# A nanobody against a pyruvate:ferredoxin oxidoreductase beta subunit

The target is a gammaproteobacterial sequence, possibly a single domain, assigned to the beta subunit of pyruvate:ferredoxin oxidoreductase and related 2-oxoacid:ferredoxin oxidoreductases. The site pairs a largely hydrophobic patch of helix and loop residues with an acidic strand near the C-terminus.

Target sequence: MILNVHAGEQTYSIDVPEHLLDEAEEFFSRMDEDMSRGYQMSRTWVDNPDVYMRCQIVADKLLTALESHNESLGVMMSAYLLKRMPGIRTVHLNLEGDMTEHDFDLA

Starting nanobody: QVQLVESGGGMVQPGGSLRLSCAASGFYLDLFDNSWVRRAPGKGPEWVSTIKRIDGSTSYADSVKGRFTISRDNAKNTLYLQMNSLKPEDTALYYCATRIRINGEKKDHWGQGTQVTVSS

Predicted starting complex, target first:
Amino acid sequence: MILNVHAGEQTYSIDVPEHLLDEAEEFFSRMDEDMSRGYQMSRTWVDNPDVYMRCQIVADKLLTALESHNESLGVMMSAYLLKRMPGIRTVHLNLEGDMTEHDFDLA
Amino acid sequence: QVQLVESGGGMVQPGGSLRLSCAASGFYLDLFDNSWVRRAPGKGPEWVSTIKRIDGSTSYADSVKGRFTISRDNAKNTLYLQMNSLKPEDTALYYCATRIRINGEKKDHWGQGTQVTVSS
């Protein structure tokens, strides 16, 4: 499966093995549980991020993975987005330090 | 493919009730704010109601407040509009709407609508 990543003027494609979406479900559920205890989203503490906010948090981790050239983390974060947001084609990353401005393009 | 399909319209007498449904496919409704909009004959679109993603809070146009109820069943991926105490002025084509980004463009995505006719 392909997730497109839009960061400023740059566009990347991340190829995610389709089997990973099901195989990593326990890991995704643990991430969801961890975020449900509260998360600092930029300047705002959010007590229980909803699915959309969790996707923004994970998109920010994807940005970090891209910046640090961590391919395995990038693939795993992309798999989360593909699993939790069906129909997603593209993640639009905010590069100005505000994860609440990350947004998503549907198919 | 992102799709919205409205249903449940029909003809009713004044004072009657109808429940409209909007089935979504290709995406989850609860990832976005969802709205009902109506278009009466010879008039432009009129906002009716919204249910917000963040807290599930609801809002209504003054003309329908107290008579209409918006709700969402996330397990069925379906938006509803319960319409009570219907009046002739409620006659319109009713659409569900969600503002989503498709191919880089944020726009209101609409179904084909379902017709509601209130007449004696």
């Amino acid at each position: 499966m392909i997730l497109n990543v839009h960061a400023g003027e740059q566009t990347y494609s991340i190829d995610v093995p389709e089997h990973l979406l099901d195989e990593a479900e326990e890991f995704f559920s643990r991430m969801d549980e961890d975020m449900s205890r509260g998360y600092q989203m930029s300047r705002t503490w959010v007590d229980n991020p909803d699915v959309y906010m969790r996707c923004q948090i994970v998109a920010d981790k994807l940005l970090t993975a891209l910046e640090s050239h961590n391919e395995s983390l990038g693939v795993m974060m992309s798999a989360y987005l593909l699993k939790r947001m069906p129909g997603i084609r593209t993640v639009h990353l905010n590069l100005e330090g505000d994860m609440t401005e990350h947004d998503f393009d549907l198919a | 493919q992102v799709q919205l399909v409205e249903s449940g319209g029909g003809m009713v007498q004044p004072g009657g009730s109808l429940r409209l449904s909007c089935a979504a496919s290709g995406f989850y409704l609860d990832l976005f704010d969802n709205s009902w909009v109506r278009r009466a004959p010879g008039k432009g679109p009129e906002w009716v109601s919204t249910i917000k993603r963040i807290d599930g809070s609801t809002s209504y146009a003054d003309s329908v407040k107290g008579r209409f109820t918006i709700s969402r069943d996330n397990a069925k991926n379906t938006l509803y509009l319960q319409m009570n105490s219907l009046k002739p002025e409620d006659t319109a084509l009713y659409y569900c709407a969600t503002r989503i980004r498709i191919n880089g463009e944020k726009k209101d995505h609409w179904g084909q609508g379902t017709q509601v006719t209130v007449s004696s």

All structures and outcomes here are computed, and none has been checked by experiment. Numbering runs sequentially along each chain, without an antibody scheme.

At the start, CDR1 covers the patch, with binder L31 against target V51, Y52 and M85, and binder Y28 on target P86. In CDR2, R53 pairs with target D50. CDR3 follows the strand, where binder R101 and K106 form salt bridges to target D103. Binder F27, F32 and I100 gather around target L106. Each step mutates the parent, meaning the best design so far.

## CDR1 and its neighbours around target L106

Step 1 is F32M+R53G. Binder F32 rests on target L106, while binder R53 bridges to target D50 and lies against Y52. The pair makes predicted binding weaker, and the parent stays. No reliable pose emerges, but losing an aromatic contact, a charge pair or both could explain the cost.

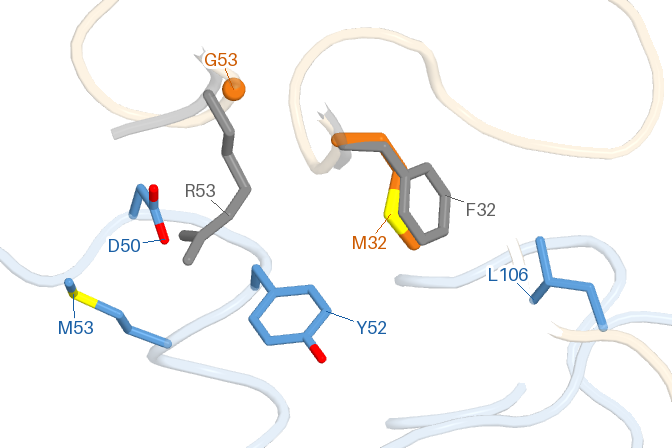
F32M+R53G laid onto the parent's pose near target D50, Y52 and L106, with old side chains gray, new ones orange and target residues blue. Only one of the repeated predictions is pictured each time, with dashes for its possible hydrogen bonds; the text counts only contacts that most of the models share.

Step 2, F32R, changes only that ring beside target L106. Predicted binding drops, so the phenylalanine stays. The variant cannot be placed with confidence, though a charged guanidinium is plausibly a poor partner for a leucine.

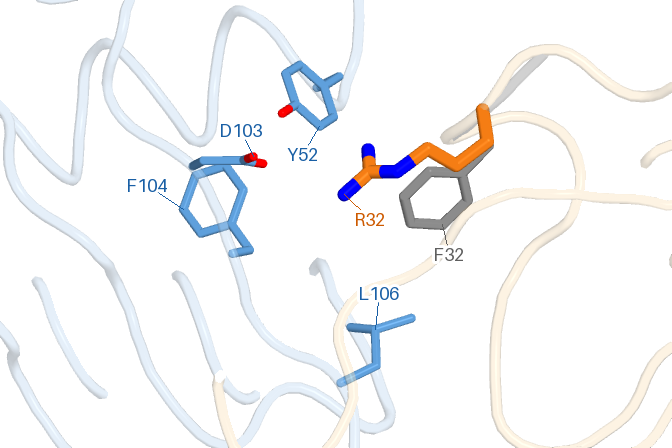
F32R laid onto the parent's pose, with target Y52, D103, F104 and L106.

Step 3 is L31Q+G104A. Binder L31 contacts target V51, Y52 and M85, and the backbone of binder G104 hydrogen-bonds to target D105. As far as predicted binding goes, the pair is about neutral, and it is not adopted. With the pose uncertain, the contacts cannot explain why a polar residue is tolerated at 31.

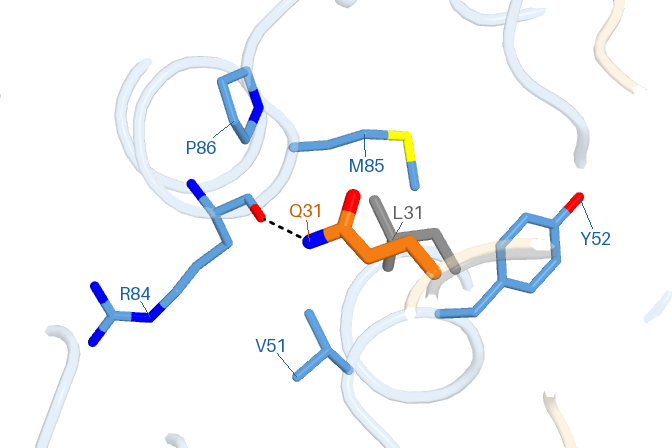
L31Q with target V51, Y52, M85 and P86.

Step 4, F32L+N103G, alters the ring on target L106 and a CDR3 residue whose backbone bonds to target D105. In terms of predicted binding, this is a retreat from the parent and is dropped. There is no dependable pose. Leucine may fill the space less well, or glycine may loosen the loop.

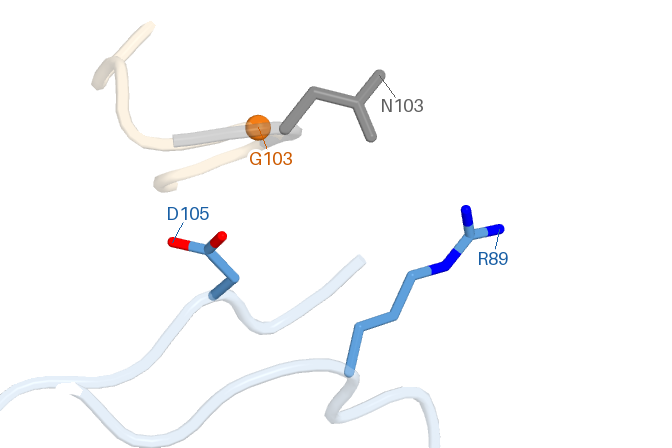
N103G with target R89 and D105.

## CDR2 beside target D50

Step 5 is I54S, at a residue that only grazes target D50. Carrying it, the nanobody is predicted to bind better, and this becomes the parent. The serine also makes only marginal contact with D50, so the contacts do not explain the gain. A small hydroxyl may simply suit the surroundings of a carboxylate better than a branched hydrocarbon does.

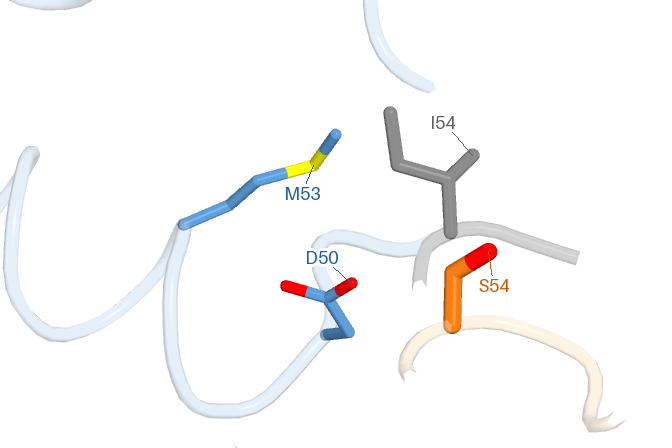
I54S with target D50 and M53.

## CDR3 on the strand and CDR1 at the rim

Step 6 is R101T+I102K. Binder R101 lies across target H92, F104 and D105, forms salt bridges to D103 and D105, and shares a main-chain hydrogen bond with L106. Binder I102 merely brushes target D105 and L106. The mutations make predicted binding much weaker and are discarded. No trustworthy pose results. Short, branched threonine may cover the strand poorly, but the lysine could also be responsible.

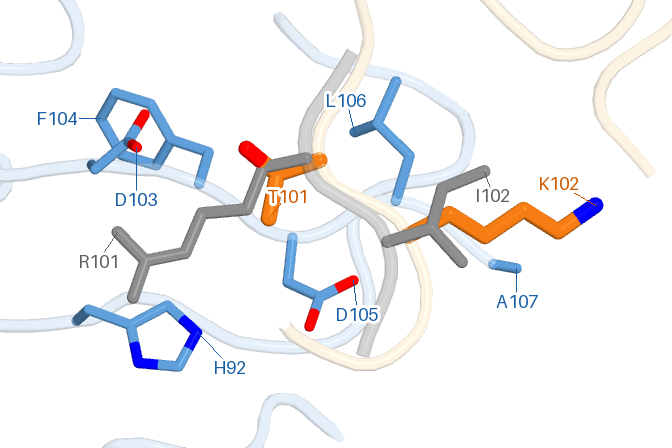
R101T+I102K with target H92 and D103 through A107.

Step 7 is Y28D+K107Y. Binder Y28 leans on target P86, whereas binder K107 has no persistent partner on the target. Predicted binding drops sharply, and the parent stands. Without a reliable pose, the loss cannot be divided between removing the ring at 28 and a possible indirect effect of tyrosine on the shape of CDR3.

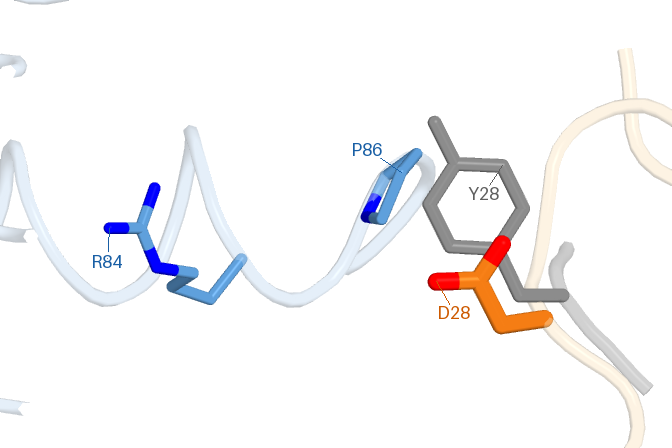
Y28D with target R84 and P86.

Step 8 is G26Y+F32P+I100Q. Binder G26 skims target P86 and G87, and binder F32 and I100 both sit against target L106. For predicted binding, the combination is strongly detrimental and is rejected. The pose is unresolved. Proline and glutamine probably erode the hydrophobic cluster around L106, and proline may also distort CDR1, though no mutation is isolated.

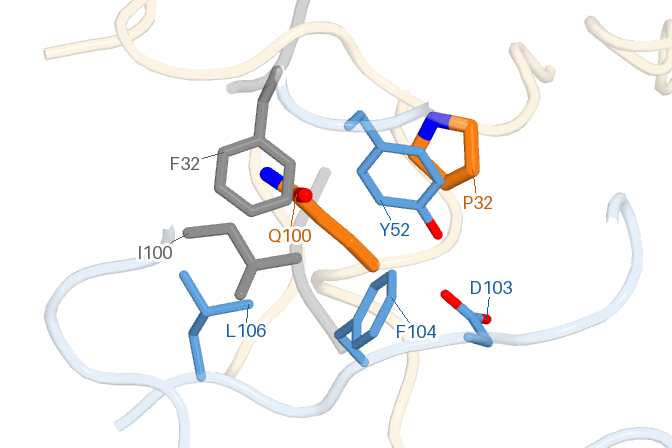
I100Q and F32P with target Y52, D103, F104 and L106.

Step 9 is G26N+R101Y+N103D. Binder R101 has its packing, salt bridges and main-chain bond along the strand. Binder G26 lightly touches target P86 and G87, as binder N103 does target R89 and D105. In terms of computed binding, this is a large setback, so the parent is kept. No pose is convincing, but removing a positive charge and adding a negative one beside an acidic strand is a likely liability.

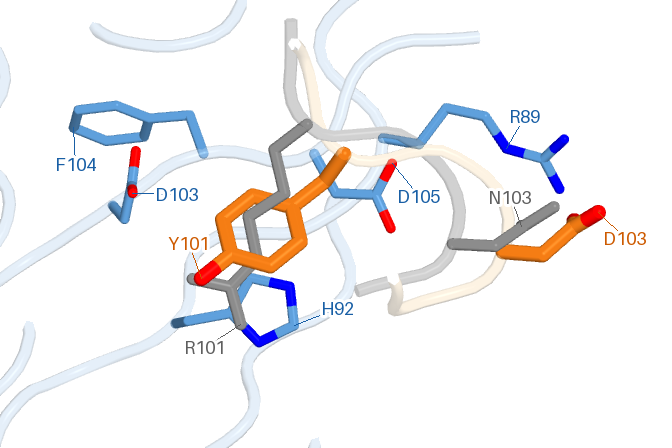
R101Y and N103D with target R89, H92, D103 and D105.

## The hydrophobic patch and the target's C-terminus

Step 10 is L31W+R101L. In this parent, binder L31 contacts target V51 and M85, and binder R101 still spans the strand, paired with target D103 and D105. With both mutations, the nanobody is expected to bind better, and it becomes the parent.

Binder W31 now meets target M85, P86 and I88. Binder L101 gives up the salt bridges but lies along target D103, F104 and D105 and keeps the main-chain bond to L106. The binder's framework residue V2 also reaches target L106. The broad indole may cover the patch better, although this step cannot separate the two mutations.

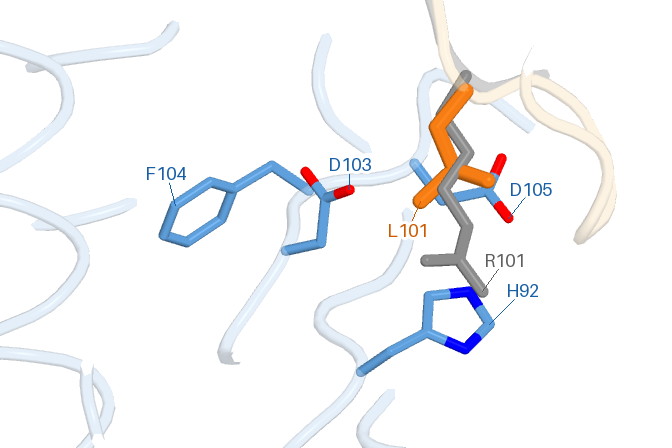
R101L with target H92, D103, F104 and D105.

Step 11 is W31F+N103R. The tryptophan sits on target M85, P86 and I88, and the asparagine's backbone bonds to target D105. The pair makes modelled binding far weaker and is not kept. Binder F31 settles on target V51, Y52 and M85, without P86 or I88, while binder R103 retains the backbone bond. The smaller ring's shorter reach may contribute, and extra positive charge near the acidic strand is evidently no guarantee of a gain.

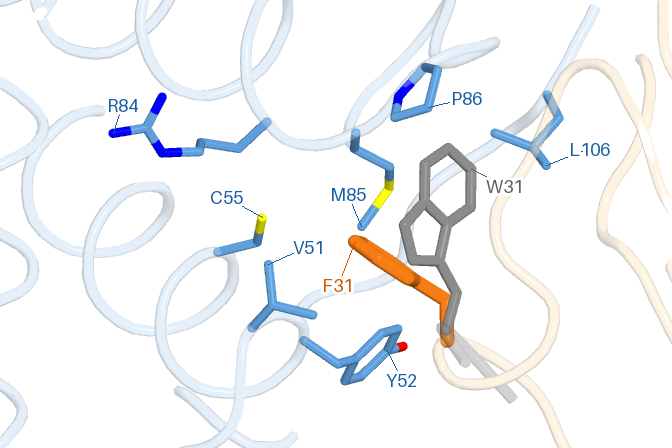
W31F with target V51, Y52, M85 and P86.

Step 12 is I102T+N103H. Binder I102 makes only glancing contact with target D105, L106 and A107, and binder N103 has its backbone bond to target D105. Predicted binding rises, and both mutations carry forward.

Binder T102 and H103 both close against target A107, the terminal residue, and the bond to D105 survives. Elsewhere, binder W31 picks up target L106, and binder F32 picks up target Y52. This suggests that a closer fit at the C-terminus helps seat CDR1 as well, though neither mutation can be credited alone.

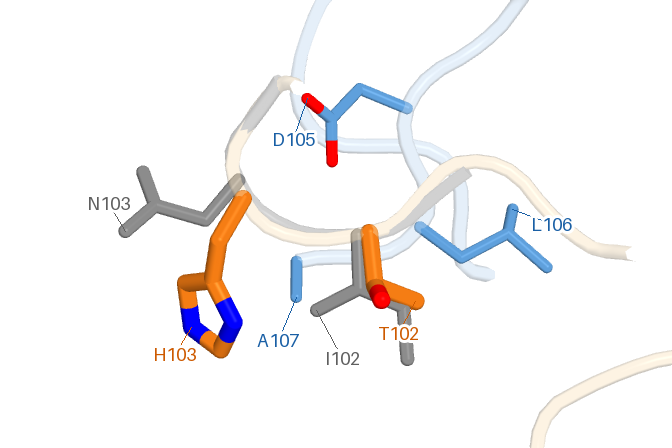
I102T+N103H with target D105, L106 and A107.

Step 13 is W31F by itself, with the tryptophan now on target V51, M85, P86 and L106. As far as predicted binding goes, it is detrimental, and W31 stays. Binder F31 keeps target V51 and M85 but exchanges P86 and L106 for Y52 and R84. Binder Y28 gains contact with target P86, while binder F32 loses target Y52 and binder L101 loses target H92. This isolates the preference for tryptophan, probably because the larger ring extends to P86 and supports the neighbouring contacts.

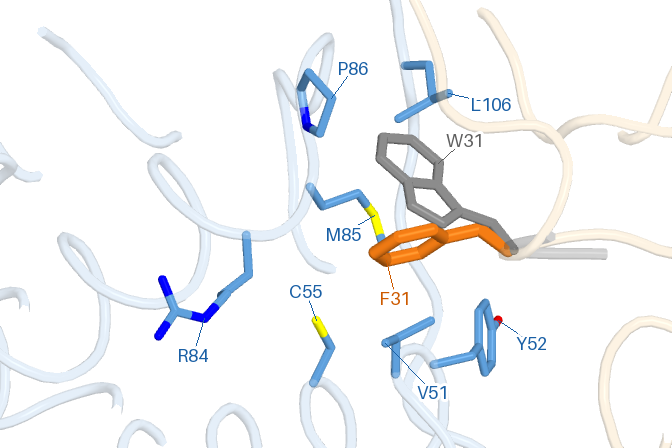
W31F with target V51, Y52, R84, M85, P86 and L106.

Step 14 is T102I+G104Y. Binder T102 rests against target A107, and the backbone of binder G104 bonds to target D105. In terms of predicted binding, the pair falls far behind the parent and is set aside. The pose is uncertain. Isoleucine at 102 served in earlier parents and alanine at 104 appeared in a neutral pair, so suspicion falls on tyrosine's bulk in the loop, perhaps compounded by poorer packing against A107.

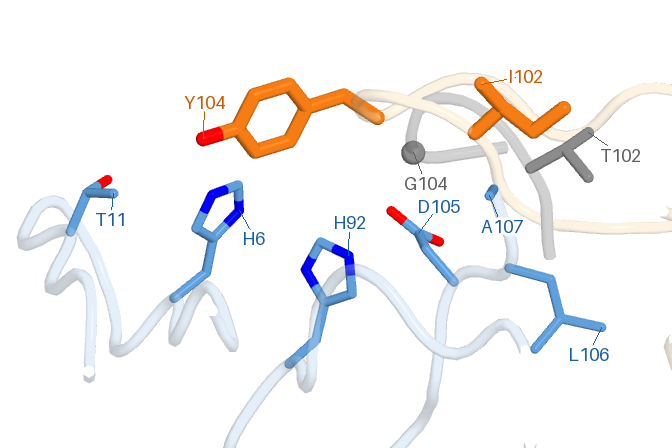
T102I+G104Y with target H92, D105, L106 and A107.

## Binder positions 101 and 31 and their surroundings

Step 15 is G26R+L101V. Binder G26 just grazes target P86 and L106. Binder L101 covers target H92, D103, F104 and D105, with its main chain bonded to L106. Carrying these mutations, the nanobody is predicted to bind worse, and the parent remains. Binder R26 finds no lasting contact, and V101 keeps the main-chain bond but no longer reaches target H92 or F104. Valine is probably too short, although the arginine may share the blame.

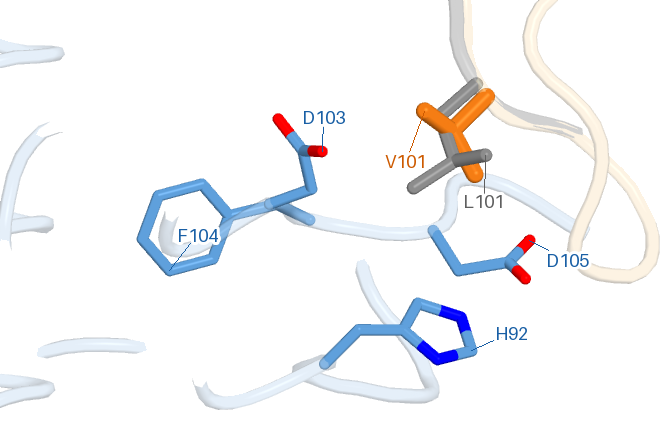
L101V with target H92, D103, F104 and D105.

Step 16, W31L+H103N, restores two starting residues. Binder W31 spans target V51, M85, P86 and L106, while binder H103 bonds to target D105 and contacts A107. The reversion makes predicted binding weaker and is not retained.

Binder L31 returns to target V51, Y52 and M85, and binder N103 keeps its backbone bond but loses target A107. As in step 13, binder Y28 gains target P86, while binder F32 and L101 lose target Y52 and H92, respectively. Binder R53 also loses its packing against target D50. The recurring pattern suggests that a smaller residue at 31 shifts how the whole nanobody sits.

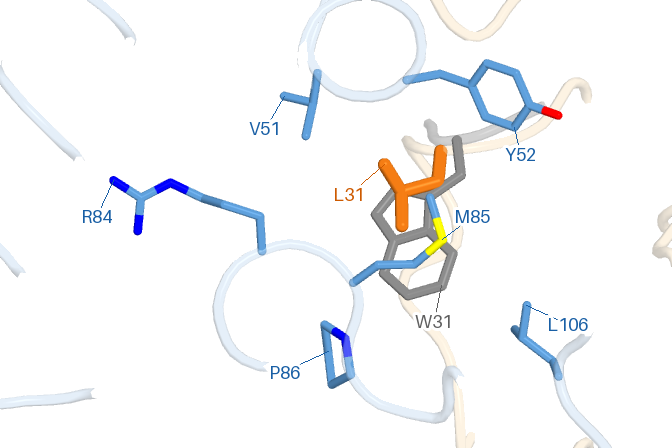
W31L with target V51, Y52, M85, P86 and L106.

Step 17 is Y28D+K52S+L101R. Binder Y28 now only brushes target P86, binder K52 has no stable contact, and binder L101 covers target H92 and D103 through D105, bonded to the backbone of L106. Predicted binding rises, and all three are adopted.

Neither D28 nor S52 of the binder holds a steady contact. Binder R101 lies on target H92, D103 and D105, keeps the main-chain bond and restores the salt bridge to D103. That charge pair is the most visible explanation, but it is not isolated. Y28D was also part of the large loss in step 7, so either K107Y was responsible there, or the tyrosine matters less once binder W31 covers target P86.

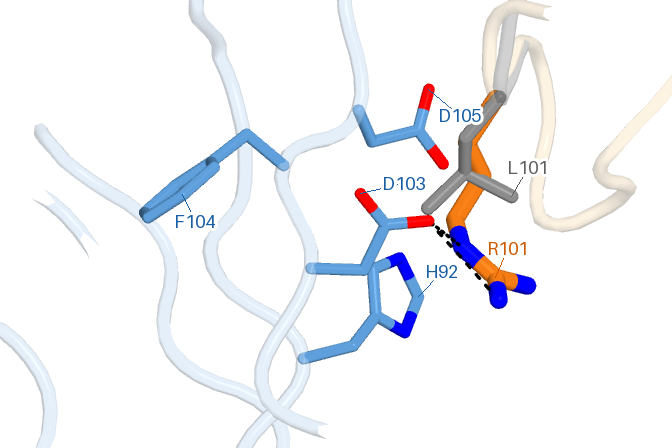
L101R with target H92, D103, F104 and D105.

## The interface as a whole

The best design comes from step 17. It carries Y28D+L31W+K52S+I54S+I102T+N103H, has a confidently modelled interface, and is predicted to bind far better than the start.

Final nanobody: QVQLVESGGGMVQPGGSLRLSCAASGFDLDWFDNSWVRRAPGKGPEWVSTISRSDGSTSYADSVKGRFTISRDNAKNTLYLQMNSLKPEDTALYYCATRIRTHGEKKDHWGQGTQVTVSS

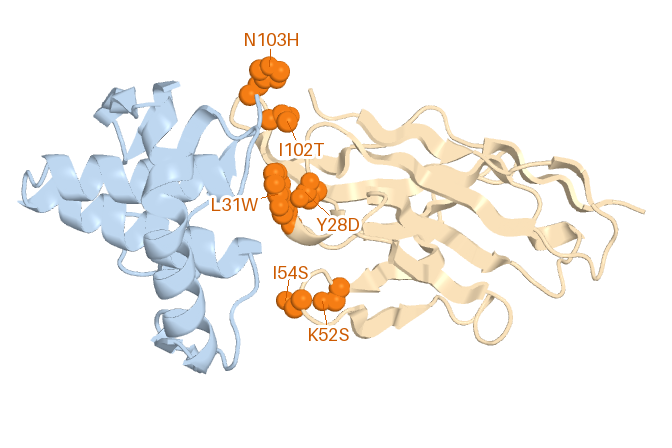
The final complex, with the target pale blue, the binder pale orange and side chains that differ from the start as orange spheres.

On the hydrophobic side, the predictions favor tryptophan at binder position 31, over target V51, M85 and P86. They also favor a nonpolar cluster around target L106, supplied by binder V2, F27, F32 and I100. Every variant that replaces F32 is predicted to bind worse. Beside target D50, they favor polar partners: binder R53 makes a salt bridge, and S54 forms a hydrogen bond in the final model.

Along the strand, the predictions favor a side chain at binder position 101 that can reach target H92 while its backbone bonds to target L106. Leucine serves, and arginine adds a salt bridge to target D103 alongside binder K106. Binder T102 and H103 fit against target A107, with the backbones of H103 and the small G104 holding target D105.

The predictions argue against shrinking binder residue 31 or putting arginine at 32. On the weaker evidence of combined mutations, they also argue against short branched residues at 101, a polar residue at 100, charged residues at 102 or 103, and bulk at 104.